# Tuning a minibinder against a Ruminococcus leucine-rich repeat protein

The starting design is a 91-residue minibinder that lays its second and third helices across the strands and neighbouring loops of its target, a leucine-rich repeat (LRR) protein from Ruminococcus. Every structure and binding effect here is computed, not measured.

Target sequence: MRFSIRSKKIISSLMALTMLTAATAAAESNVFSKIIPTNAITADAAISGDWTYQVTGSDTCRVTKYNGTEEYVHLPAKINGYRVTTVASGAFKNNHTMKVFFFSYDIKEVPSQAFMNCTNLLQVYVNSGVNVIGTSAFENCTNLTYVSCPPNLDRIKSRAFANTAITSFSDPYLHDDVKYIESYAFLNCHNLTEIHFKDKWELGMSVFENCDLLENVEISDYSVRSGLANRGFKGAHNLQFVYGHRLYAWNGPSRYIMGPYNPTFGQNYVQLLEDEVRMALDFHNGVRD

Starting design: MELEKKVEELIKKVEKGEEFEEKLLRVFMEIFKIYEKNPDDEKAEDLFKEGRKLVEFVFSKNLTAETLNKKDKEEMLQKIKKVLKLVKELE

This is the structural model for those sequences.
């Protein structure tokens, strides 16, 4: 039997589908579990247009991969009548074509590593239902300048925005609950110039480490305390001091909300800033007592 | 098609209670492309900022043709008309 170029494409597609089927079956066997990811033991993968997905309930599914090359991608709200309610960990990892991504309205989290190494990604618009941004979700999105802050966000996990080009991040909402930004969440965000958090965010270890252009920080006293305790501003060379709800850079228009102005900040910004913030926080708490 | 016409079509879809999500996203993508190509142009930046406010309003409230109440419809149309004005100023 002779196969044309069309037959080669069919064989290649069948081999790809066979690999997915074999991964599922092999995960039930010890022999193949060491070669194929353990999470391959799920419902059979299906494809609709550019989307690989798995049915998860009578009317629900999980998107596991985007197979397209579009620059502007909108996660479908439904695939073949199934509501898209989750996205698999790493679903868009290593995509180099997407510039803008829009989540659909039933998603509750941006999963772990969802956009890891998406080097062409510029902007992400997160739906209102998302309350978690997963570990390394946007890690190494080196061109990513903007991610929307959903109103019910309560946890940003480790390295979620590490090595991104994010220029600012703003949480304008005010809730009673403590929220969490885990360690290294904004590690090496060299374009980050300002942050504005109205909520009480517990800052993990080194949250803003090496944010060397960071100059405007407006956060709650609660967030300042955890930020100081966990070296949250290590390497933020443009910060002169943190006091109350606002930080200012030395070389810009200095707005001093409270506390003394120190003209020597320009020589040892990072060290003076950390000491000044600690001293101001300790003074504030002592006076309040 | 011209961005101005696409914005006018978006207004009509919203007014008629028709599905608007794909048109909204296409309009915003063109606004973003203009801004990306002209980062120092104040008019392009103003248009982009208003386009972002519009998209964020829709996404933060999960607005669809099925869920759009009268108050949100009026506010959405006001934002789209502001976008239209800025598009016309670009020529």
């Amino acid at each position: 039997m002779r196969f044309s170029i069309r037959s080669k494409k069919i064989i290649s597609s069948l081999m790809a589908l066979t690999m997915l089927t074999a991964a599922t079956a092999a995960a039930e066997s010890n022999v193949f579990s060491k070669i194929i990811p353990t999470n391959a033991i799920t419902a059979d993968a299906a494809i609709s247009g550019d989307w690989t997905y798995q049915v998860t309930g009578s009317d629900t599914c999980r998107v596991t991969k985007y197979n397209g090359t579009e620059e502007y991608v909108h996660l479908p709200a439904k695939i073949n009548g199934y509501r898209v309610t989750t996205v698999a960990s790493g679903a868009f990892k290593n995509n180099h074509t997407m510039k803008v991504f829009f989540f659909s309205y039933d998603i509750k989290e941006v999963p772990s590593q969802a956009f890891m190494n998406c080097t062409n990604l510029l902007q992400v618009y997160v739906n209102s239902g998302v309350n978690v941004i997963g570990t390394s979700a946007f890690e190494n999105c080196t061109n990513l300048t903007y991610v929307s802050c959903p109103p019910n966000l309560d946890r940003i996990k480790s390295r979620a925005f590490a090595n991104t080009a994010i220029t600012s991040f703003s949480d304008p909402y005010l809730h009673d609950d403590v929220k969490y930004i885990e360690s290294y969440a904004f590690l090496n965000c060299h374009n980050l110039t300002e942050i504005h958090f109205k909520d009480k965010w517990e800052l993990g270890m080194s949250v803003f480490e090496n944010c060397d252009l960071l100059e405007n920080v407006e956060i709650s006293d609660y967030s300042v305390r955890s930020g100081l305790a966990n070296r949250g501003f290590k390497g933020a060379h443009n910060l002169q001091f943190v006091y109350g709800h606002r930080l200012y850079a030395w070389n810009g228009p200095s707005r001093y909300i409270m506390g003394p102005y120190n003209p020597t900040f320009g020589q040892n910004y990072v060290q003076l800033l950390e000491d000044e913030v600690r001293m101001a926080l300790d003074f504030h708490n002592g006076v309040r007592d | 098609m011209e961005l101005e016409k696409k914005v006018e079509e978006l207004i009509k879809k919203v007014e008629k209670g028709e599905e608007f999500e794909e048109k909204l996203l296409r309009v915003f993508m063109e606004i973003f492309k203009i801004y990306e190509k002209n980062p120092d142009d104040e008019k392009a930046e103003d248009l982009f900022k208003e386009g972002r406010k519009l998209v964020e309003f829709v996404f933060s409230k999960n607005l669809t043709a099925e869920t759009l109440n009268k108050k949100d419809k009026e506010e959405m149309l006001q934002k789209i008309k502001k976008v239209l004005k800025l598009v016309k100023e670009l020529e």

On binder helix 2, L25, F28, M29 and F32 cover a largely aromatic target surface including Y72, H74, F102 and Y125, while E36 forms a salt bridge with target K99. On helix 3, V55 and F59 meet target Y125, and R52 and E56 reach target Y146. Binder loop residues N62 and T64 rest against target Y105.

Each variant is built from and compared with the parent sequence, the best design so far.

## 1. T64H

How would T64H change the binder's engagement with the target?

Result: It greatly strengthens predicted engagement, and H64 joins the parent sequence.

Both threonine and histidine lie against target Y105 from this loop position. Histidine's flat ring may simply fit the tyrosine better than a small, branched side chain.

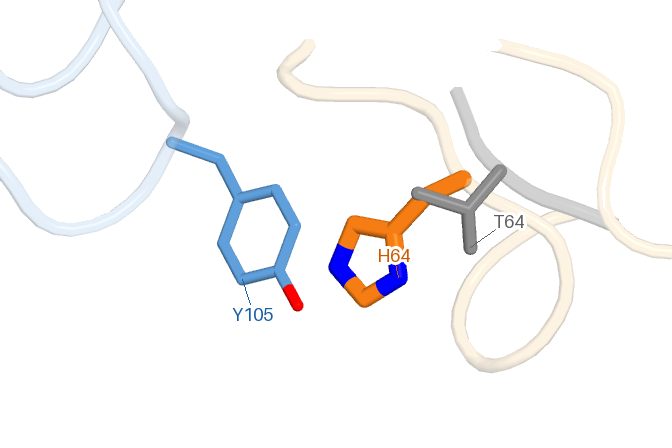
T64H beside target Y105, with the old side chain gray, the new one orange and the target's residues blue. Only one of the repeated predictions is pictured each time, with dashes for its possible hydrogen bonds; the text goes by what most predictions agree on, which may be fewer bonds.

## 2. F48E and R52L

What verdict would you give F48E with R52L?

Result: Unfavourable; predicted binding drops sharply, and the parent sequence stays.

On helix 3, F48 only grazes target Q123, but R52 hydrogen-bonds to target Y125 and leans on it and Y146. Leucine's side chain cannot make that bond. The variant cannot be placed reliably, however, so the cause remains uncertain.

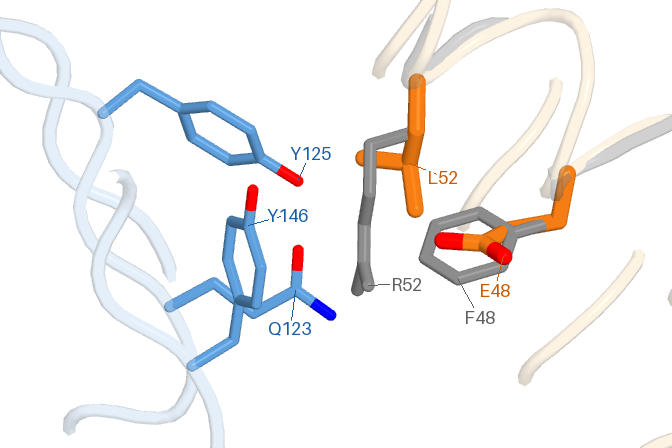
F48E and R52L laid onto the parent's pose, near target Q123, Y125 and Y146.

## 3. E21H, L25M and F59Q

What happens to binding if we go with E21H, L25M and F59Q?

Result: Modelled binding gets much weaker, so the set is dropped.

On helix 2, H21 adds a hydrogen bond to target H74, and M25 keeps leucine's partners. On helix 3, Q59 retains a backbone bond to target S128 but loses phenylalanine's contact with target F102, Y125 and N127. That missing ring is the likeliest cost, though it is not tested alone.

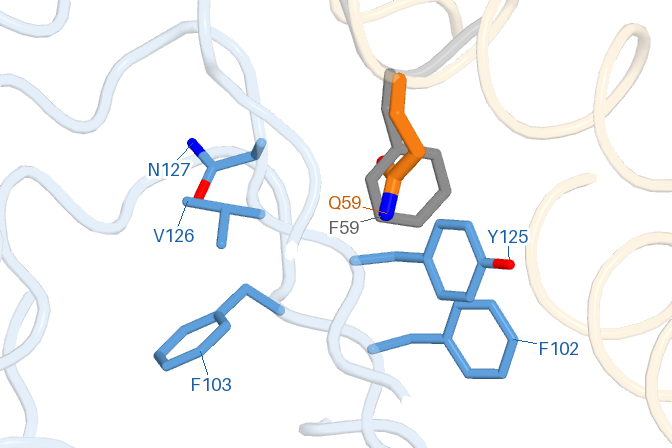
F59Q among target F102, F103, Y125, V126 and N127.

## 4. L25M and M29V

What do L25M and M29V do to affinity for the target?

Result: They raise predicted affinity, and both enter the parent sequence.

These helix 2 positions keep their target partners: H74 and F102 for M25, Y72 and F102 for V29. Elsewhere, binder F59 reaches target V126 and binder N62 gains a backbone hydrogen bond to target S128, while binder E21 leaves target H74. The reshaped hydrophobic pair may let the helices settle more snugly.

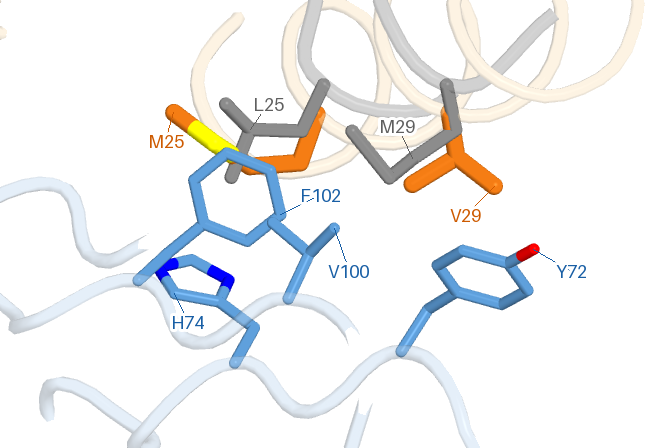
L25M and M29V facing target Y72, H74, V100 and F102.

## 5. E56M and N62Y

Is the variant with E56M and N62Y going to bind worse?

Result: Yes, it is predicted to bind far worse, and neither change is kept.

In the parent, E56 hydrogen-bonds to target Y146, and N62 ties the binder's loop to target S128 and the backbone of Y105. Bulky tyrosine may not fit there, but without a dependable model of this complex, neither change can be singled out.

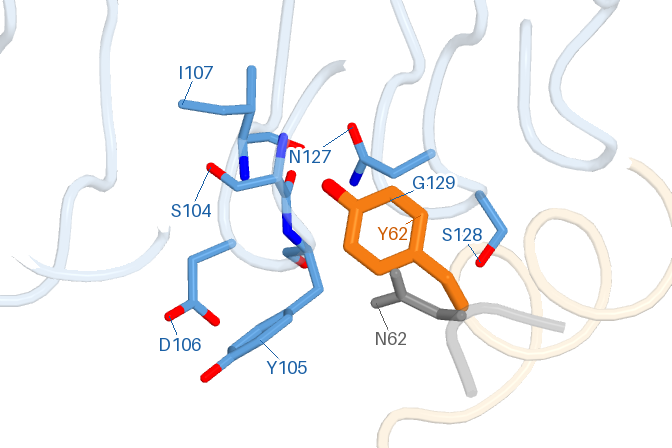
N62Y laid onto the parent's pose, near target Y105, N127 and S128.

## 6. V29M and E56D

Are V29M and E56D predicted to strengthen or weaken binding?

Result: They are predicted to weaken it greatly, so the parent sequence stands.

Back at position 29, methionine touches target Y72 but misses F102, which valine reaches. D56 still hydrogen-bonds to target Y146, though with a shorter side chain. These modest differences do not fully explain so large a drop.

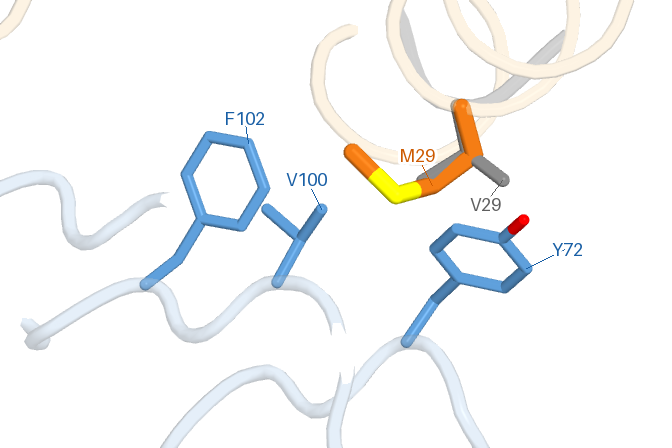
V29M beside target Y72, V100 and F102.

## 7. F48W, F59E and K61R

How would F48W, F59E and K61R, all on helix 3, change engagement?

Result: They weaken predicted engagement severely and are discarded.

E59 gives up phenylalanine's contacts with target F102, Y125 and V126, lying instead against Y105 and N127. W48 reaches target Y125, and R61 finds no lasting partner. The binder shifts, and its R52 loses the hydrogen bond to target Y125. A charge at 59 probably suits the aromatic patch poorly, although tryptophan's bulk could contribute.

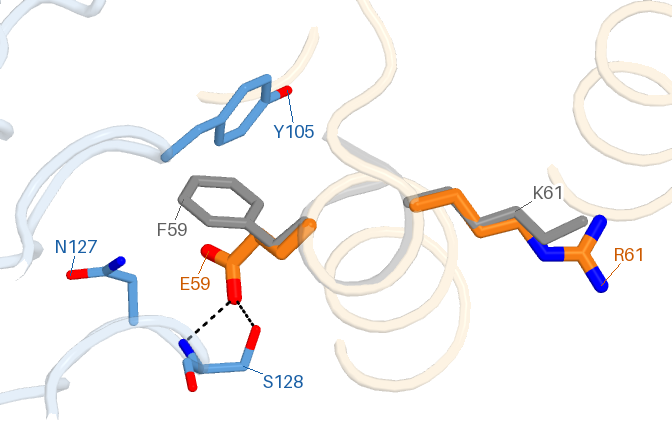
F59E and K61R near target Y105, N127 and S128, with the parent laid onto the new pose.

## 8. F28Y, E56R and N62S

What is the verdict on F28Y, E56R and N62S?

Result: Unfavourable; computed binding falls steeply, and none is carried forward.

The modelled binder moves. Y28 trades target F102 and Y125 for L14, L17 and T18, near the target's N terminus. R56 meets target M15 and T18, and S62 meets target F3 and I11. This suggests a poorer fit at the original site, without revealing which change is responsible.

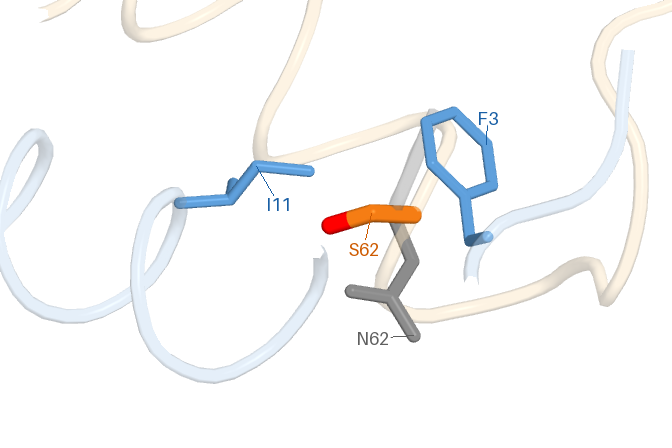
N62S near target F3 and I11, with the parent laid onto the new pose.

## 9. M25W and E56K

What happens if we go with M25W and E56K?

Result: Not much; predicted binding is roughly unchanged, and the parent sequence stays.

W25 keeps target H74 and F102 and spreads onto Y72, V73 and V100. Meanwhile, K56 loses the hydrogen bond to target Y146, and binder V29 parts from target F102. The gains and losses may cancel.

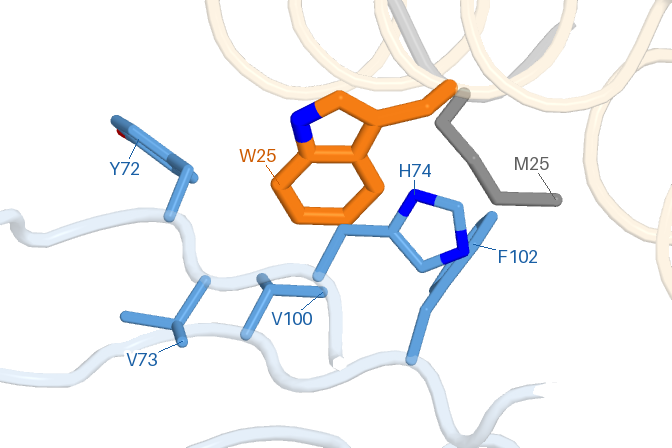
M25W against target Y72, V73, H74, V100 and F102.

## 10. R52D and N62K

What do R52D and N62K do to affinity?

Result: They greatly reduce predicted affinity, and both are dropped.

R52D shortens the side chain that bonds to target Y125 and reverses its charge. N62K puts a long, charged chain where a compact amide meets the backbone of target Y105. Either could hurt, but the variant's placement is too uncertain to tell.

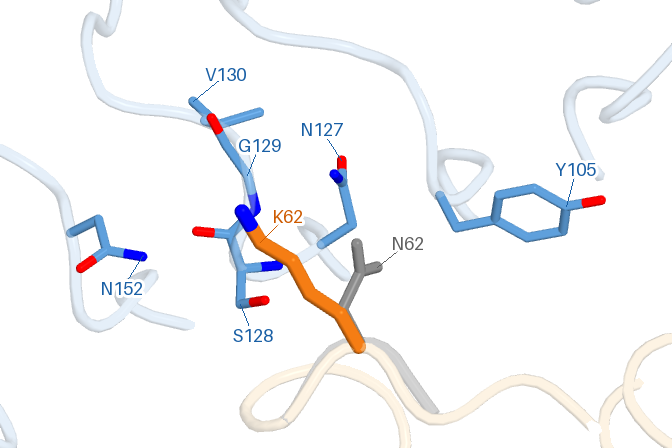
N62K laid onto the parent's pose, near target Y105, N127 and S128.

## 11. F28M and V29N

Will the variant with F28M and V29N bind worse?

Result: Yes, far worse in the prediction, so the parent sequence holds.

In the parent, these helix 2 neighbours together cover target Y72, F102 and Y125. Removing a ring and adding a polar amide plausibly erodes that hydrophobic contact, though no trustworthy arrangement emerges to confirm it.

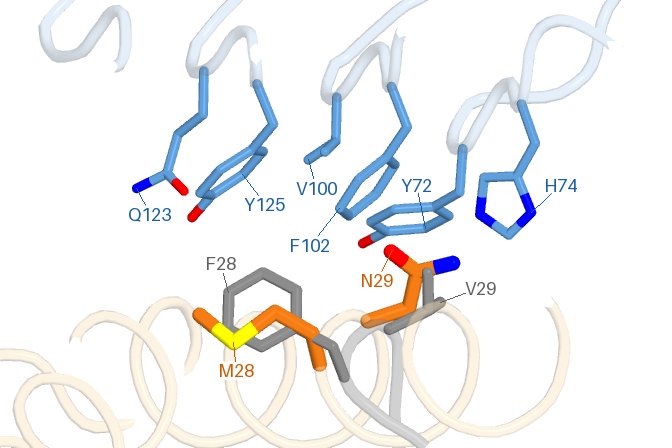
F28M and V29N with target Y72, F102, Y125 and their neighbours.

## 12. R52L, E56D and F59L

Should we expect R52L, E56D and F59L to strengthen or weaken binding?

Result: They are predicted to weaken it substantially and are left behind.

L52 still touches target Y125 and Y146 but lacks arginine's hydrogen bond. D56 lets go of target Y146, L59 no longer reaches target F102 or V126, and the binder shifts. Hydrophobic character alone may be too little for this stretch of helix 3.

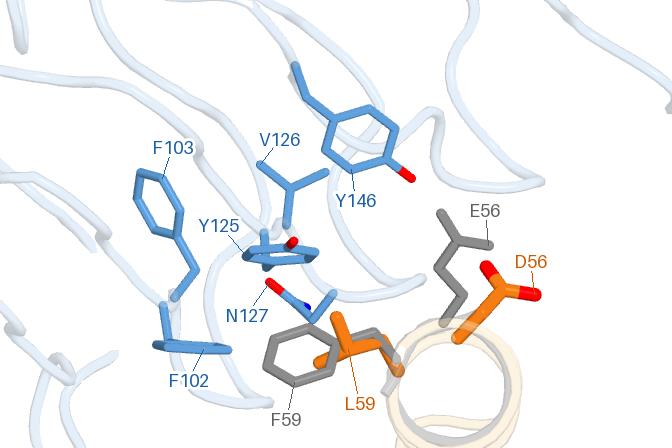
F59L and E56D near target F102, Y125, V126 and Y146.

## 13. E21Q and N62E

How would E21Q and N62E change engagement with the target?

Result: They weaken modelled engagement sharply, and neither is kept.

Binder position 21 only brushes target Y105 either way. E62 hydrogen-bonds to target S128 but loses asparagine's contact with target Y105, including the bond to its backbone. The loop change looks the likelier cause, perhaps because a carboxylate cannot donate a hydrogen bond as an amide can.

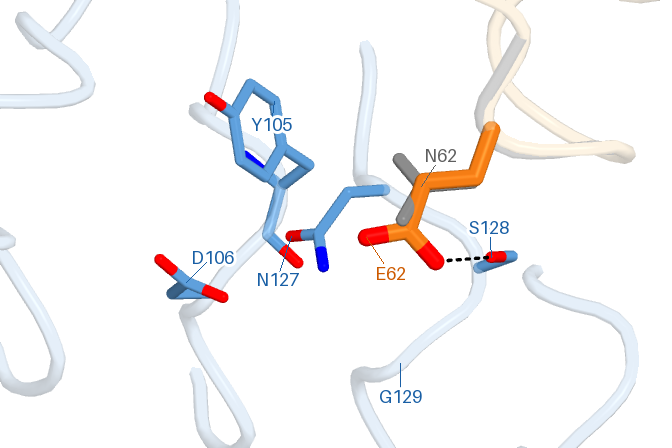
N62E near target Y105, N127 and S128, with the parent laid onto the new pose.

## 14. M1S, I34T and E56L

What verdict would you give M1S, I34T and E56L?

Result: Favourable; predicted binding goes up, and all three are carried forward.

L56 exchanges glutamate's hydrogen bond to target Y146 for nonpolar contact with target Y125. Binder E66 gains a salt bridge with target K78, while binder N62 loses its backbone bond to target S128. Positions 1, at the binder's N terminus, and 34, on helix 2, make no lasting target contact before or after. That points toward L56, but the changes are not tested separately.

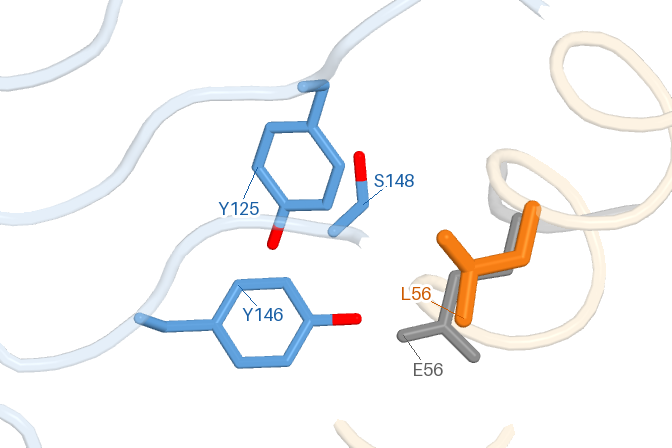
E56L beside target Y125, Y146 and S148.

## What this target wants

Variant 14 is the best design, with far better predicted binding than the start and a confidently modelled interface. It carries M1S, L25M, M29V, I34T, E56L and T64H.

Final design: SELEKKVEELIKKVEKGEEFEEKLMRVFVEIFKTYEKNPDDEKAEDLFKEGRKLVLFVFSKNLHAETLNKKDKEEMLQKIKKVLKLVKELE

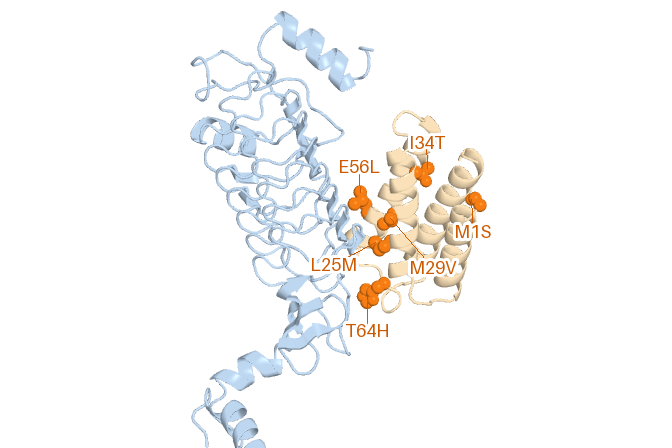
The final complex, with the target pale blue, the binder pale orange and side chains that differ from the start as orange spheres.

The predictions favor a hydrophobic face on binder helix 2, with M25, F28, V29 and F32 covering target Y72, H74, F102 and Y125. On helix 3, they favor an aromatic F59, an R52 that hydrogen-bonds to target Q123 and Y125, and nonpolar V55 and L56 against target Y125. The hydrogen bond from position 56 appears dispensable.

In the binder's loop, they favor a compact amide at 62 for the backbone of target Y105, and histidine at 64 against that same tyrosine, the only gain traced to a single change. Binder E36 and E66 add salt bridges to target K99 and K78, respectively.

They argue against replacing binder F28, R52, F59 or N62, making position 29 polar, or putting aspartate at 56. Every such variant fares far worse in prediction, although each carries other changes too.